Mutations in a nanobody designed against a PadR family regulator

The target was a PadR family transcriptional regulator from Acidobacteriota.

Target sequence: MEPLSEAVLFILLSLAEQPRHGYSILKDVEEMSAGRVLLSTGTLYGALRRLLEDRWIERVKQQDTTRGKVAYRLTGSGLTRVQHEMERMKHITRLARVRVAAKEA

Starting nanobody (the binder), numbered sequentially like the target: DVQLVESGGGLVQPGGSLRLSCAYSGSVSNIIFMDWYRQAPGKERELVAGIFRLSSNYADSTNYADSVKGRFTISRDSAKNTVYLQMNSLKPEDTAVYYCNAIVPLRGIDYEYWGQGTQVTVSS

Here is the predicted structure of the unmutated complex.
């Protein structure tokens, strides 16, 4: 399975916390990354389009009026994909600790 | 506010072609996505094709459902405020009501608009 890009990972993490509008995702990703990931509107919505197509996220309506506000939320399969990425990162971290410790010794 | 009006639906024989139009009006400068969806009787509404612009200096980006790739083409004429869906090599499975959809961000909130739909019927 291909690793997630840093931007995609932060988008999915933002939606793991709560459903969000596109602009809210953009601001949250900037905050979580300490300013290192700054998404343009086009890049954000392009990523959201792909995530919707993969069914890792879904649109949800915010109001009973049914025509108006929409947000995005993480699906069950999206959560599973994030969890697989977390396991990959845990493995890499374990290897890095061993190799870095060996160099310092 | 944004209004979407579909047109161009109708009855066509298998293998035929139709061109759907979605005229958009209102506060149109903020539209990010324009999509075509379809809903066949007894089925869920599904994305058919989408178009969006990554930046004002680039051509529109497009995407398609696997079931229509190579047969359908989405395009936009910004001078006419219209998005088109050219449907070629039509199959009975393409029979559905086709809906135009737009996503418009405004003051940090994403707003979704739907047209009323246009019927496409492919029958032998």
């Amino acid at each position: 399975m291909e690793p997630l890009s840093e931007a995609v990972l932060f988008i999915l993490l933002s939606l793991a916390e709560q459903p969000r509008h596109g602009y809210s995702i953009l601001k949250d990703v900037e905050e979580m990354s300490a300013g290192r990931v700054l998404l343009s509107t086009g890049t954000l919505y392009g990523a959201l389009r792909r995530l919707l197509e993969d069914r890792w996220i879904e649109r949800v309506k915010q109001q009973d009026t049914t025509r108006g506000k929409v947000a995005y939320r993480l699906t069950g399969s999206g959560l599973t994909r994030v969890q697989h990425e977390m396991e990959r990162m845990k493995h890499i971290t374990r290897l890095a600790r061993v190799r870095v410790a060996a160099k310092e010794a | 506010d944004v209004q979407l009006v579909e047109s161009g639906g109708g009855l066509v024989q298998p293998g035929g072609s139709l061109r759907l139009s979605c005229a958009y009006s209102g506060s149109v400068s903020n539209i990010i996505f324009m999509d075509w969806y379809r809903q066949a009787p007894g089925k869920e509404r599904e994305l058919v094709a989408g178009i969006f612009r990554l930046s004002s200096n680039y051509a529109d980006s497009t995407n398609y459902a696997d079931s229509v790739k190579g047969r359908f083409t989405i395009s936009r004429d910004s001078a006419k405020n219209t998005v088109y869906l050219q449907m070629n090599s039509l199959k009975p499975e393409d029979t559905a009501v086709y809906y135009c959809n737009a996503i418009v961000p405004l003051r940090g909130i994403d707003y979704e608009y739907w047209g009323q739909g246009t019927q496409v019927t492919v029958s032998s």

All structures and changes in binding came from computation, not measurement.

Trial 1. Leucine in place of Phe33, with asparagine in place of Asp110, appeared to compromise predicted binding relative to the parent, here the starting design. Binder Phe33 had packed against target Tyr45 and Arg49, while Asp110 had hydrogen-bonded to target Tyr45, Tyr72 and the backbones of Gly22 and Val70. The variant could not be placed reliably, and losing either the ring or the charge may have been responsible.

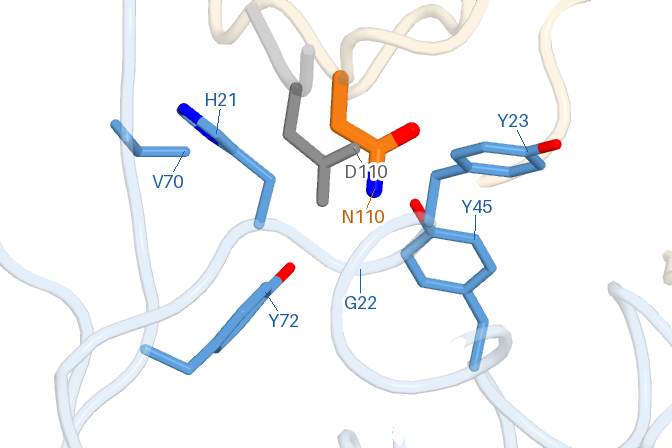
Asparagine in place of Asp110, overlaid on the parent's pose near target Gly22, Tyr45 and Tyr72, with the old side chain gray, the new orange and target residues blue. Dashes in these pictures mark polar contacts in a single prediction; the discussion ignores those that don't recur across predictions.

Trial 2. The variant with glutamine in place of Asp35 and threonine in place of Ile109 was predicted to be a weaker binder than the parent. Binder Asp35 had formed salt bridges with target Arg49 and Arg59, which neutral glutamine cannot make, and Ile109 had rested against target His21 and Lys69. The new binding mode was uncertain, and the two effects could not be separated.

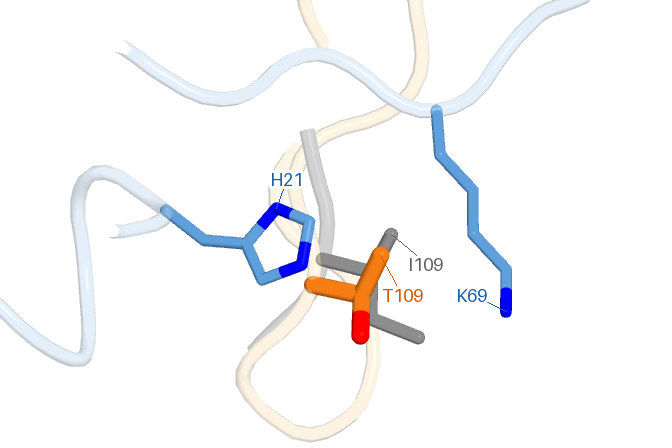
Threonine in place of Ile109, near target His21 and Lys69.

Trial 3. With alanine in place of Phe52, phenylalanine in place of Leu54 and asparagine in place of Glu112, the nanobody behaved as a compromised binder in the predictions. The two CDR2 residues had lain against target Gly46 and Gly42, respectively, and Glu112 had paired with target Arg59. No dependable arrangement emerged; altered fit over the helix or the lost charge could have contributed.

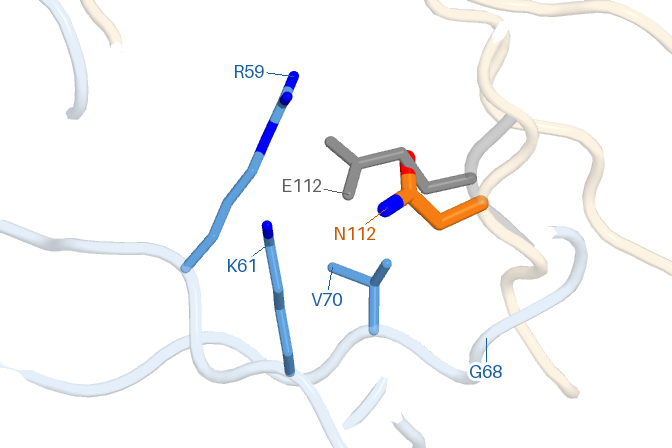
Asparagine in place of Glu112, near target Arg59, Gly68 and Val70.

Trial 4. In models of the complex, the variant with valine in place of Ile103, serine in place of Asp110 and asparagine in place of Tyr111 bound less favorably than the parent. These CDR3 positions had contacted target Arg59, the site around Tyr45, and Lys69, respectively. All three replacements were smaller and perhaps reached less well, but the variant's placement was unresolved.

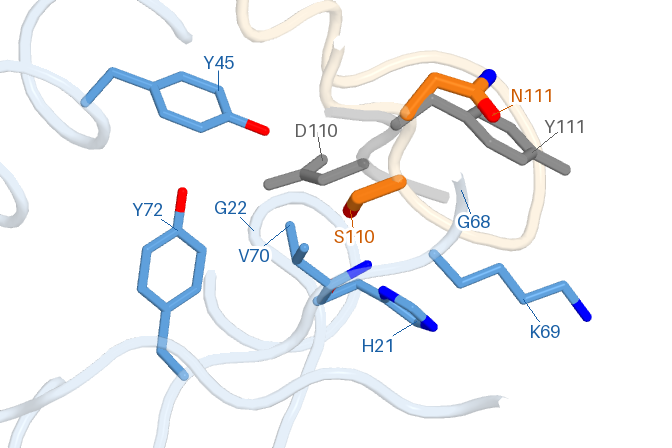
Serine in place of Asp110 and asparagine in place of Tyr111, overlaid on the parent's pose near target Tyr45, Lys69 and Tyr72.

Trial 5. Phenylalanine in place of Pro105 appeared to boost predicted binding. The CDR3 proline had only grazed target Tyr45, whereas the new ring packed against target Tyr23, Thr41 and Tyr45. Covering this aromatic patch presumably outweighed the loss of binder Glu112's salt bridge to target Arg59 and binder Asn63's contact with target Arg49. This variant became the parent.

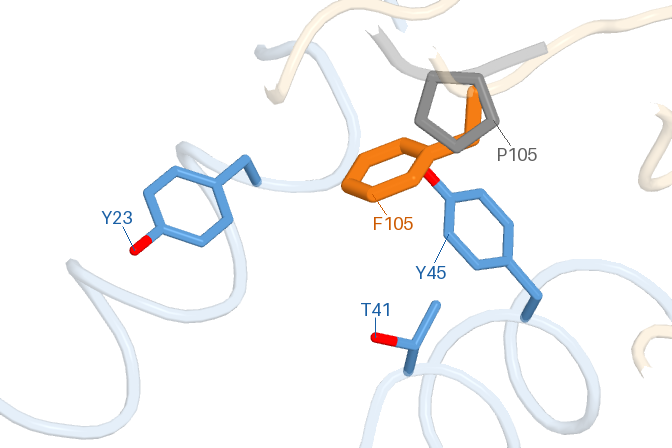
Phenylalanine in place of Pro105, near target Tyr23, Thr41 and Tyr45.

Trial 6. The variant with tyrosine in place of Phe33, asparagine in place of Gly108 and aspartate in place of Tyr111 was predicted to be a much weaker binder than the parent. Binder Phe33 had lain against target Tyr45 and Arg49, Gly108 had brushed target His21 and Tyr23, and Tyr111 had packed against target Arg67 and Lys69. Crowding or lost aromatic packing was plausible, but no trustworthy structure distinguished them.

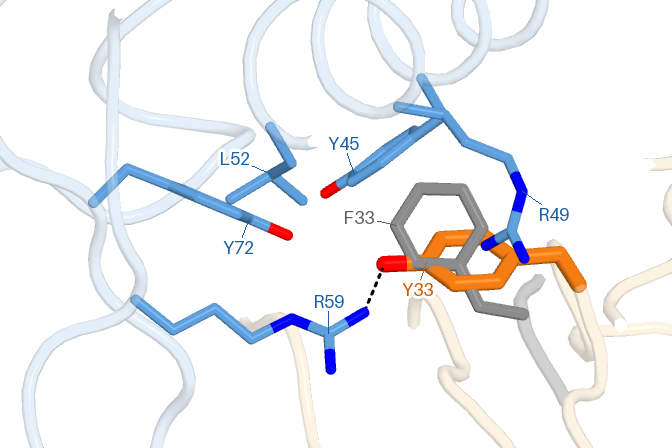
Tyrosine in place of Phe33, near target Tyr45, Arg49 and Leu52.

Trial 7. With histidine in place of Arg107, the nanobody behaved as roughly equivalent to the parent in the predictions. Neither side chain at this CDR3 position kept in contact with the target, which probably explained the indifference. The mutation was not retained.

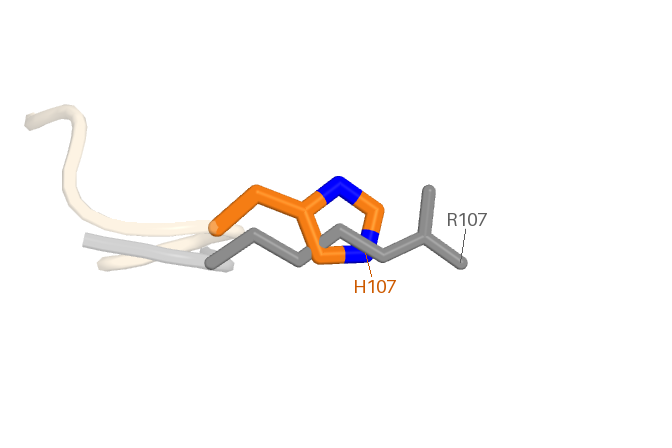
Histidine in place of Arg107, with no target residue close enough to show.

Trial 8. In the modelled complex, the variant with glycine in place of Leu54 and threonine in place of Tyr111 bound less favorably than the parent. Binder position 54 lost its packing on target Thr41, and position 111 exchanged packing on target Arg67 and Lys69 for a glancing contact with Gly68. New contacts from binder Phe52, Ser55 and Asn57 to target Arg49, Gly42 and Thr43 apparently failed to compensate.

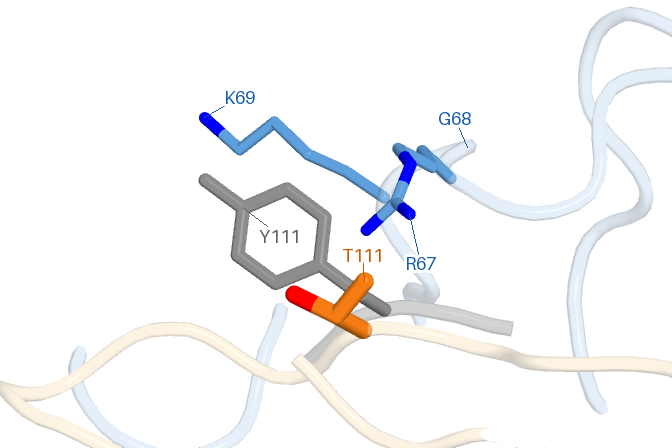
Threonine in place of Tyr111, near target Arg67, Gly68 and Lys69.

Trial 9. Aspartate in place of Phe33 appeared to compromise predicted binding severely. The CDR1 ring had packed against target Tyr45 and Arg49, and without it the nanobody had no well-defined position. Despite the nearby arginine, this site seemed to need a broad nonpolar surface more than a negative charge.

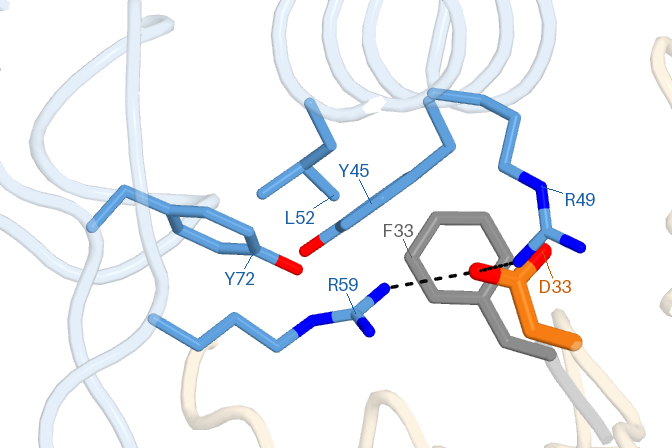
Aspartate in place of Phe33, near target Tyr45, Arg49 and Arg59.

Trial 10. The variant with phenylalanine in place of Asp35 was predicted to be a far weaker binder than the parent. A bulky, uncharged ring replaced the CDR1 partner of target Arg49 and Arg59, and no credible complex resulted. Together with trial 2, this suggested that the arginines favored a compact acid here.

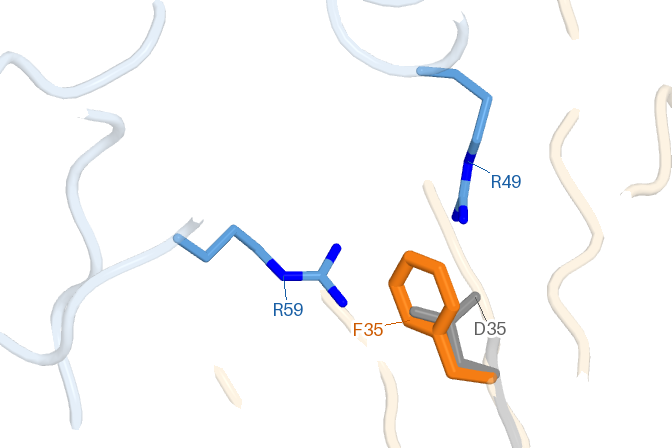
Phenylalanine in place of Asp35, overlaid on the parent's pose near target Arg49 and Arg59.

Trial 11. With lysine in place of Ile109, the nanobody behaved as a badly compromised binder in the predictions. The isoleucine had packed against target Lys69, so repulsion between two positive side chains was a likely cause, although the variant's position was too uncertain to confirm it.

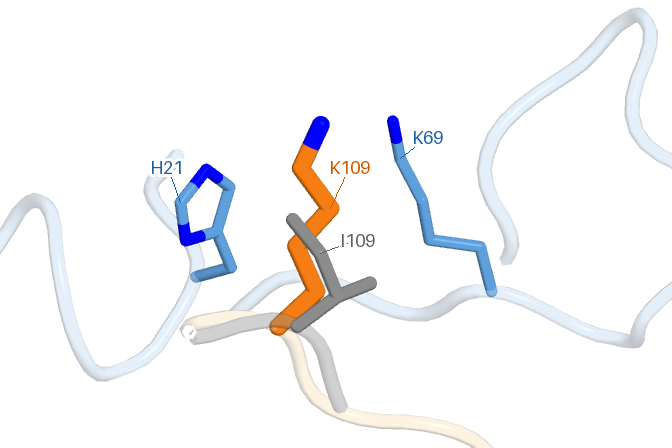
Lysine in place of Ile109, near target His21 and Lys69.

Trial 12. In models of the complex, the variant with valine in place of Ile32 and glycine in place of Ile109 bound far more favorably than the parent. Valine preserved the CDR1 contact with target Tyr45, while glycine gave up packing on target Lys69 and only skimmed it and His21. Binder Phe105 gained contacts with target Gly22 and Leu26, and binder Arg107 with target Tyr23. Glycine may have let CDR3 settle closer, but neither mutation was tested alone. Both were carried forward.

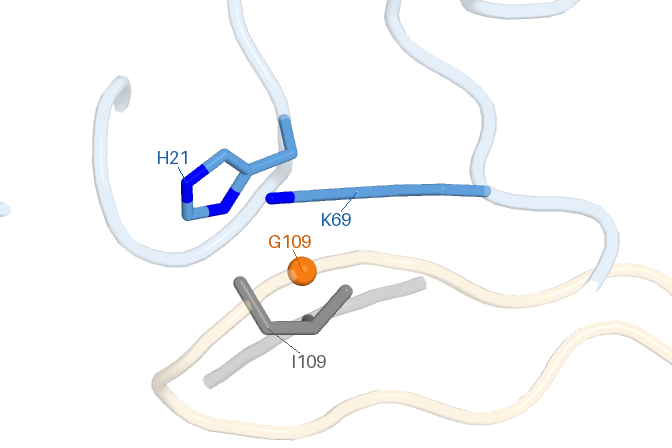
Glycine in place of Ile109, near target His21 and Lys69.

Trial 13. Methionine in place of Arg53, alanine in place of Leu106 and histidine in place of Arg107 together appeared to boost predicted binding. Binder position 53 still lacked a stable contact, Ala106 lightly touched target His21 and Tyr23, and His107 kept the packing on Tyr23. Binder Phe52 and Ser61 gained contacts with target Arg49, and Leu54 with target Thr41. Binder Asp35 lost its bridge to Arg49, and Phe105 lost target Gly22 and Leu26. These mixed changes did not clearly explain the gain, though shedding two arginines may have suited a basic surface. This variant became the parent.

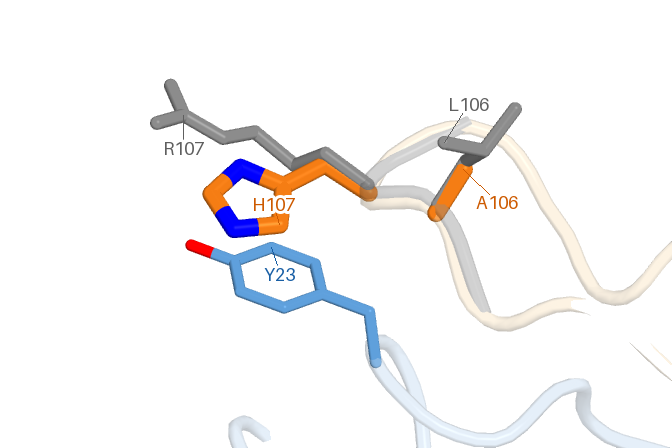
Histidine in place of Arg107 and alanine in place of Leu106, near target Tyr23.

Trial 14. The variant with isoleucine in place of Phe52 was predicted to differ little from the parent in binding. The CDR2 ring had covered target Tyr45, Gly46 and Arg49, whereas isoleucine reached only Arg49. Binder Ser61 and Thr62 lost their backbone hydrogen bonds to Arg49, while Asp35 switched from target Arg59 to Arg49, perhaps in compensation. The parent was kept.

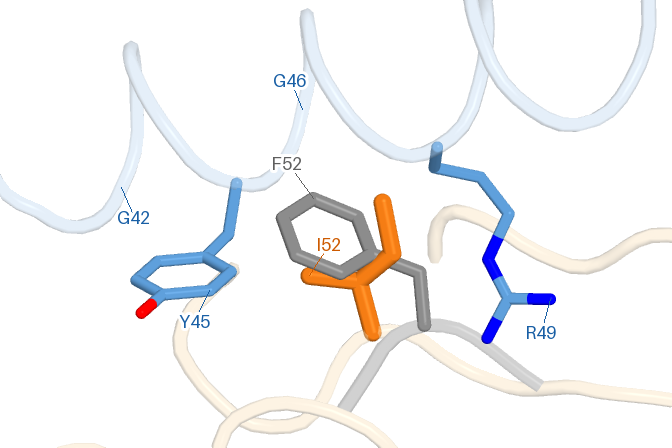
Isoleucine in place of Phe52, near target Tyr45, Gly46 and Arg49.

Trial 15. With threonine in place of Ser56, the nanobody behaved much like the parent in predicted binding. This CDR2 position had no lasting target contact before or after, so the extra methyl group probably met little but solvent. It was not carried forward.

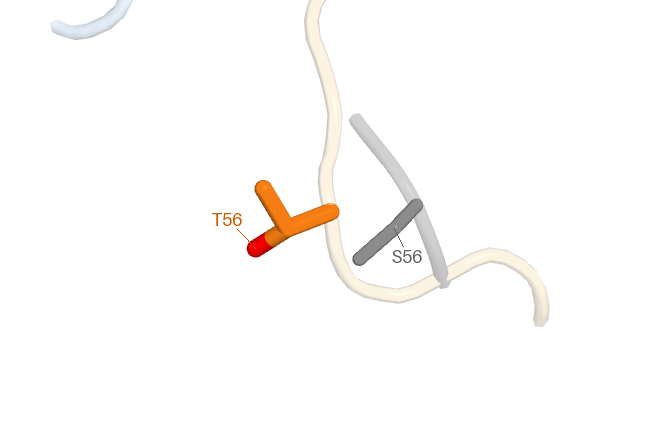
Threonine in place of Ser56, with no target residue close enough to show.

Trial 16. In the modelled complex, the variant with serine in place of Asn30, isoleucine in place of Phe52 and threonine in place of Ser56 bound about as favorably as the parent. Binder positions 30 and 56 made no consistent contacts, and Ile52 touched only target Arg49. That arginine again traded the binder's Ser61 and Thr62 backbone bonds for a salt bridge with Asp35. The parent was unchanged.

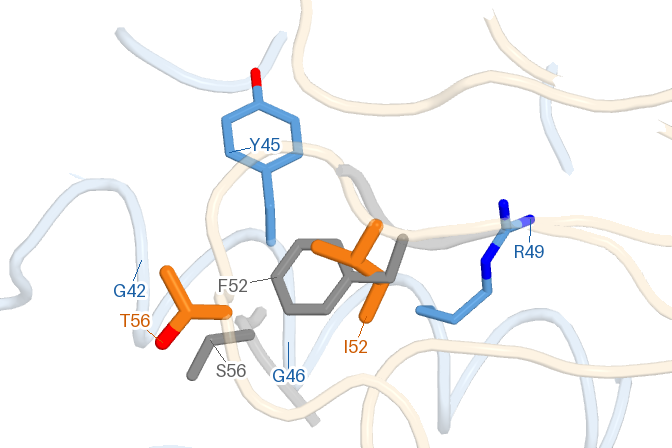
Isoleucine in place of Phe52 and threonine in place of Ser56, with target Tyr45, Gly46 and Arg49.

Trial 17. Valine in place of Leu54, isoleucine in place of Gly108 and asparagine in place of Asp110 appeared to compromise predicted binding greatly. Binder Leu54 had touched target Thr41, Gly108 had made a backbone hydrogen bond to target Lys69, and Asp110 had held its network around target Tyr45 and Tyr72. A distorted CDR3 or a weakened network was plausible, but without a reliable structure no single mutation could be blamed.

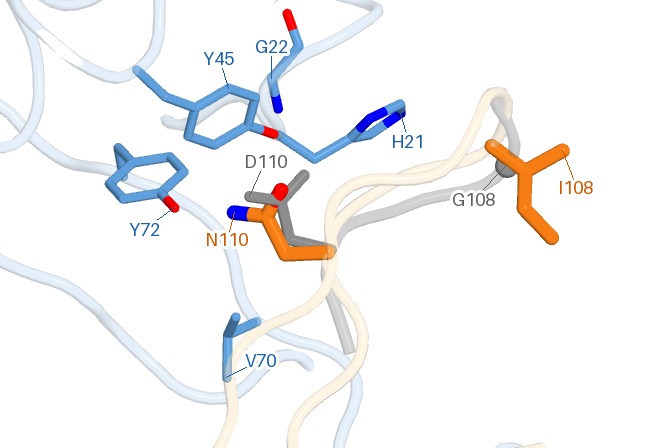
Asparagine in place of Asp110 and isoleucine in place of Gly108, overlaid on the parent's pose near target His21, Tyr45 and Tyr72.

Trial 18. The variant with serine in place of Asn30 and isoleucine in place of Phe52 was predicted to be about equal to the parent in binding. Binder position 30 still made no steady contact, the rearrangement around target Arg49 from trial 14 recurred, and binder Phe105 regained target Leu26. Gains and losses apparently balanced, and the parent was kept.

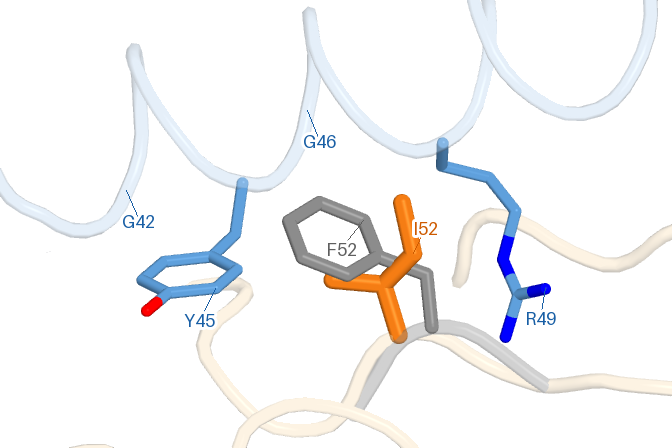
Isoleucine in place of Phe52, near target Gly42, Tyr45, Gly46 and Arg49.

The best design came from trial 13 and carried Val32, Met53, Phe105, Ala106, His107 and Gly109. It was predicted to bind far better than the starting nanobody, with a confidently modelled interface.

Final sequence: DVQLVESGGGLVQPGGSLRLSCAYSGSVSNIVFMDWYRQAPGKERELVAGIFMLSSNYADSTNYADSVKGRFTISRDSAKNTVYLQMNSLKPEDTAVYYCNAIVFAHGGDYEYWGQGTQVTVSS

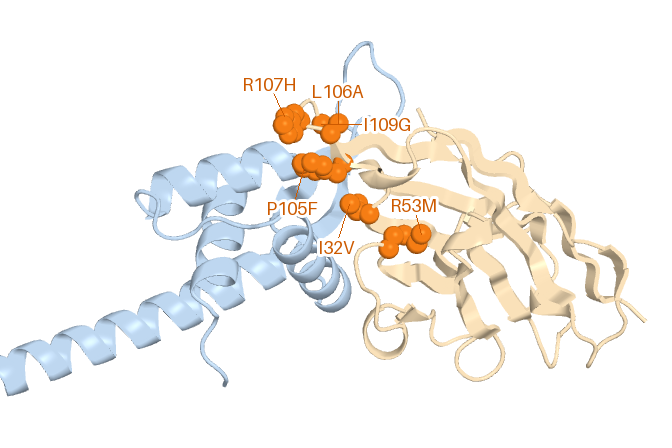
The final complex, with the target pale blue, the binder pale orange and side chains differing from the start as orange spheres.

The predictions favored nonpolar packing around target Tyr45, supplied by binder Val32, Phe33 and Phe105, with the last also reaching target Tyr23 and Thr41. They favored aspartate at binder position 35, facing target Arg49 and Arg59. Binder Asp110, hydrogen-bonded to target Gly22, Tyr45, Val70 and Tyr72, also appeared worth keeping, as did Leu54 against target Thr41 and Tyr111 against target Lys69, although these were changed only in combinations. Glycines at binder positions 108 and 109 seemed to suit the target's Lys69 loop. Position 52 accepted phenylalanine or isoleucine, and positions 30 and 56 tolerated small polar substitutions. The clearest things to avoid in the binder were an acid at 33, a bulky neutral ring at 35 and a positive charge at 109.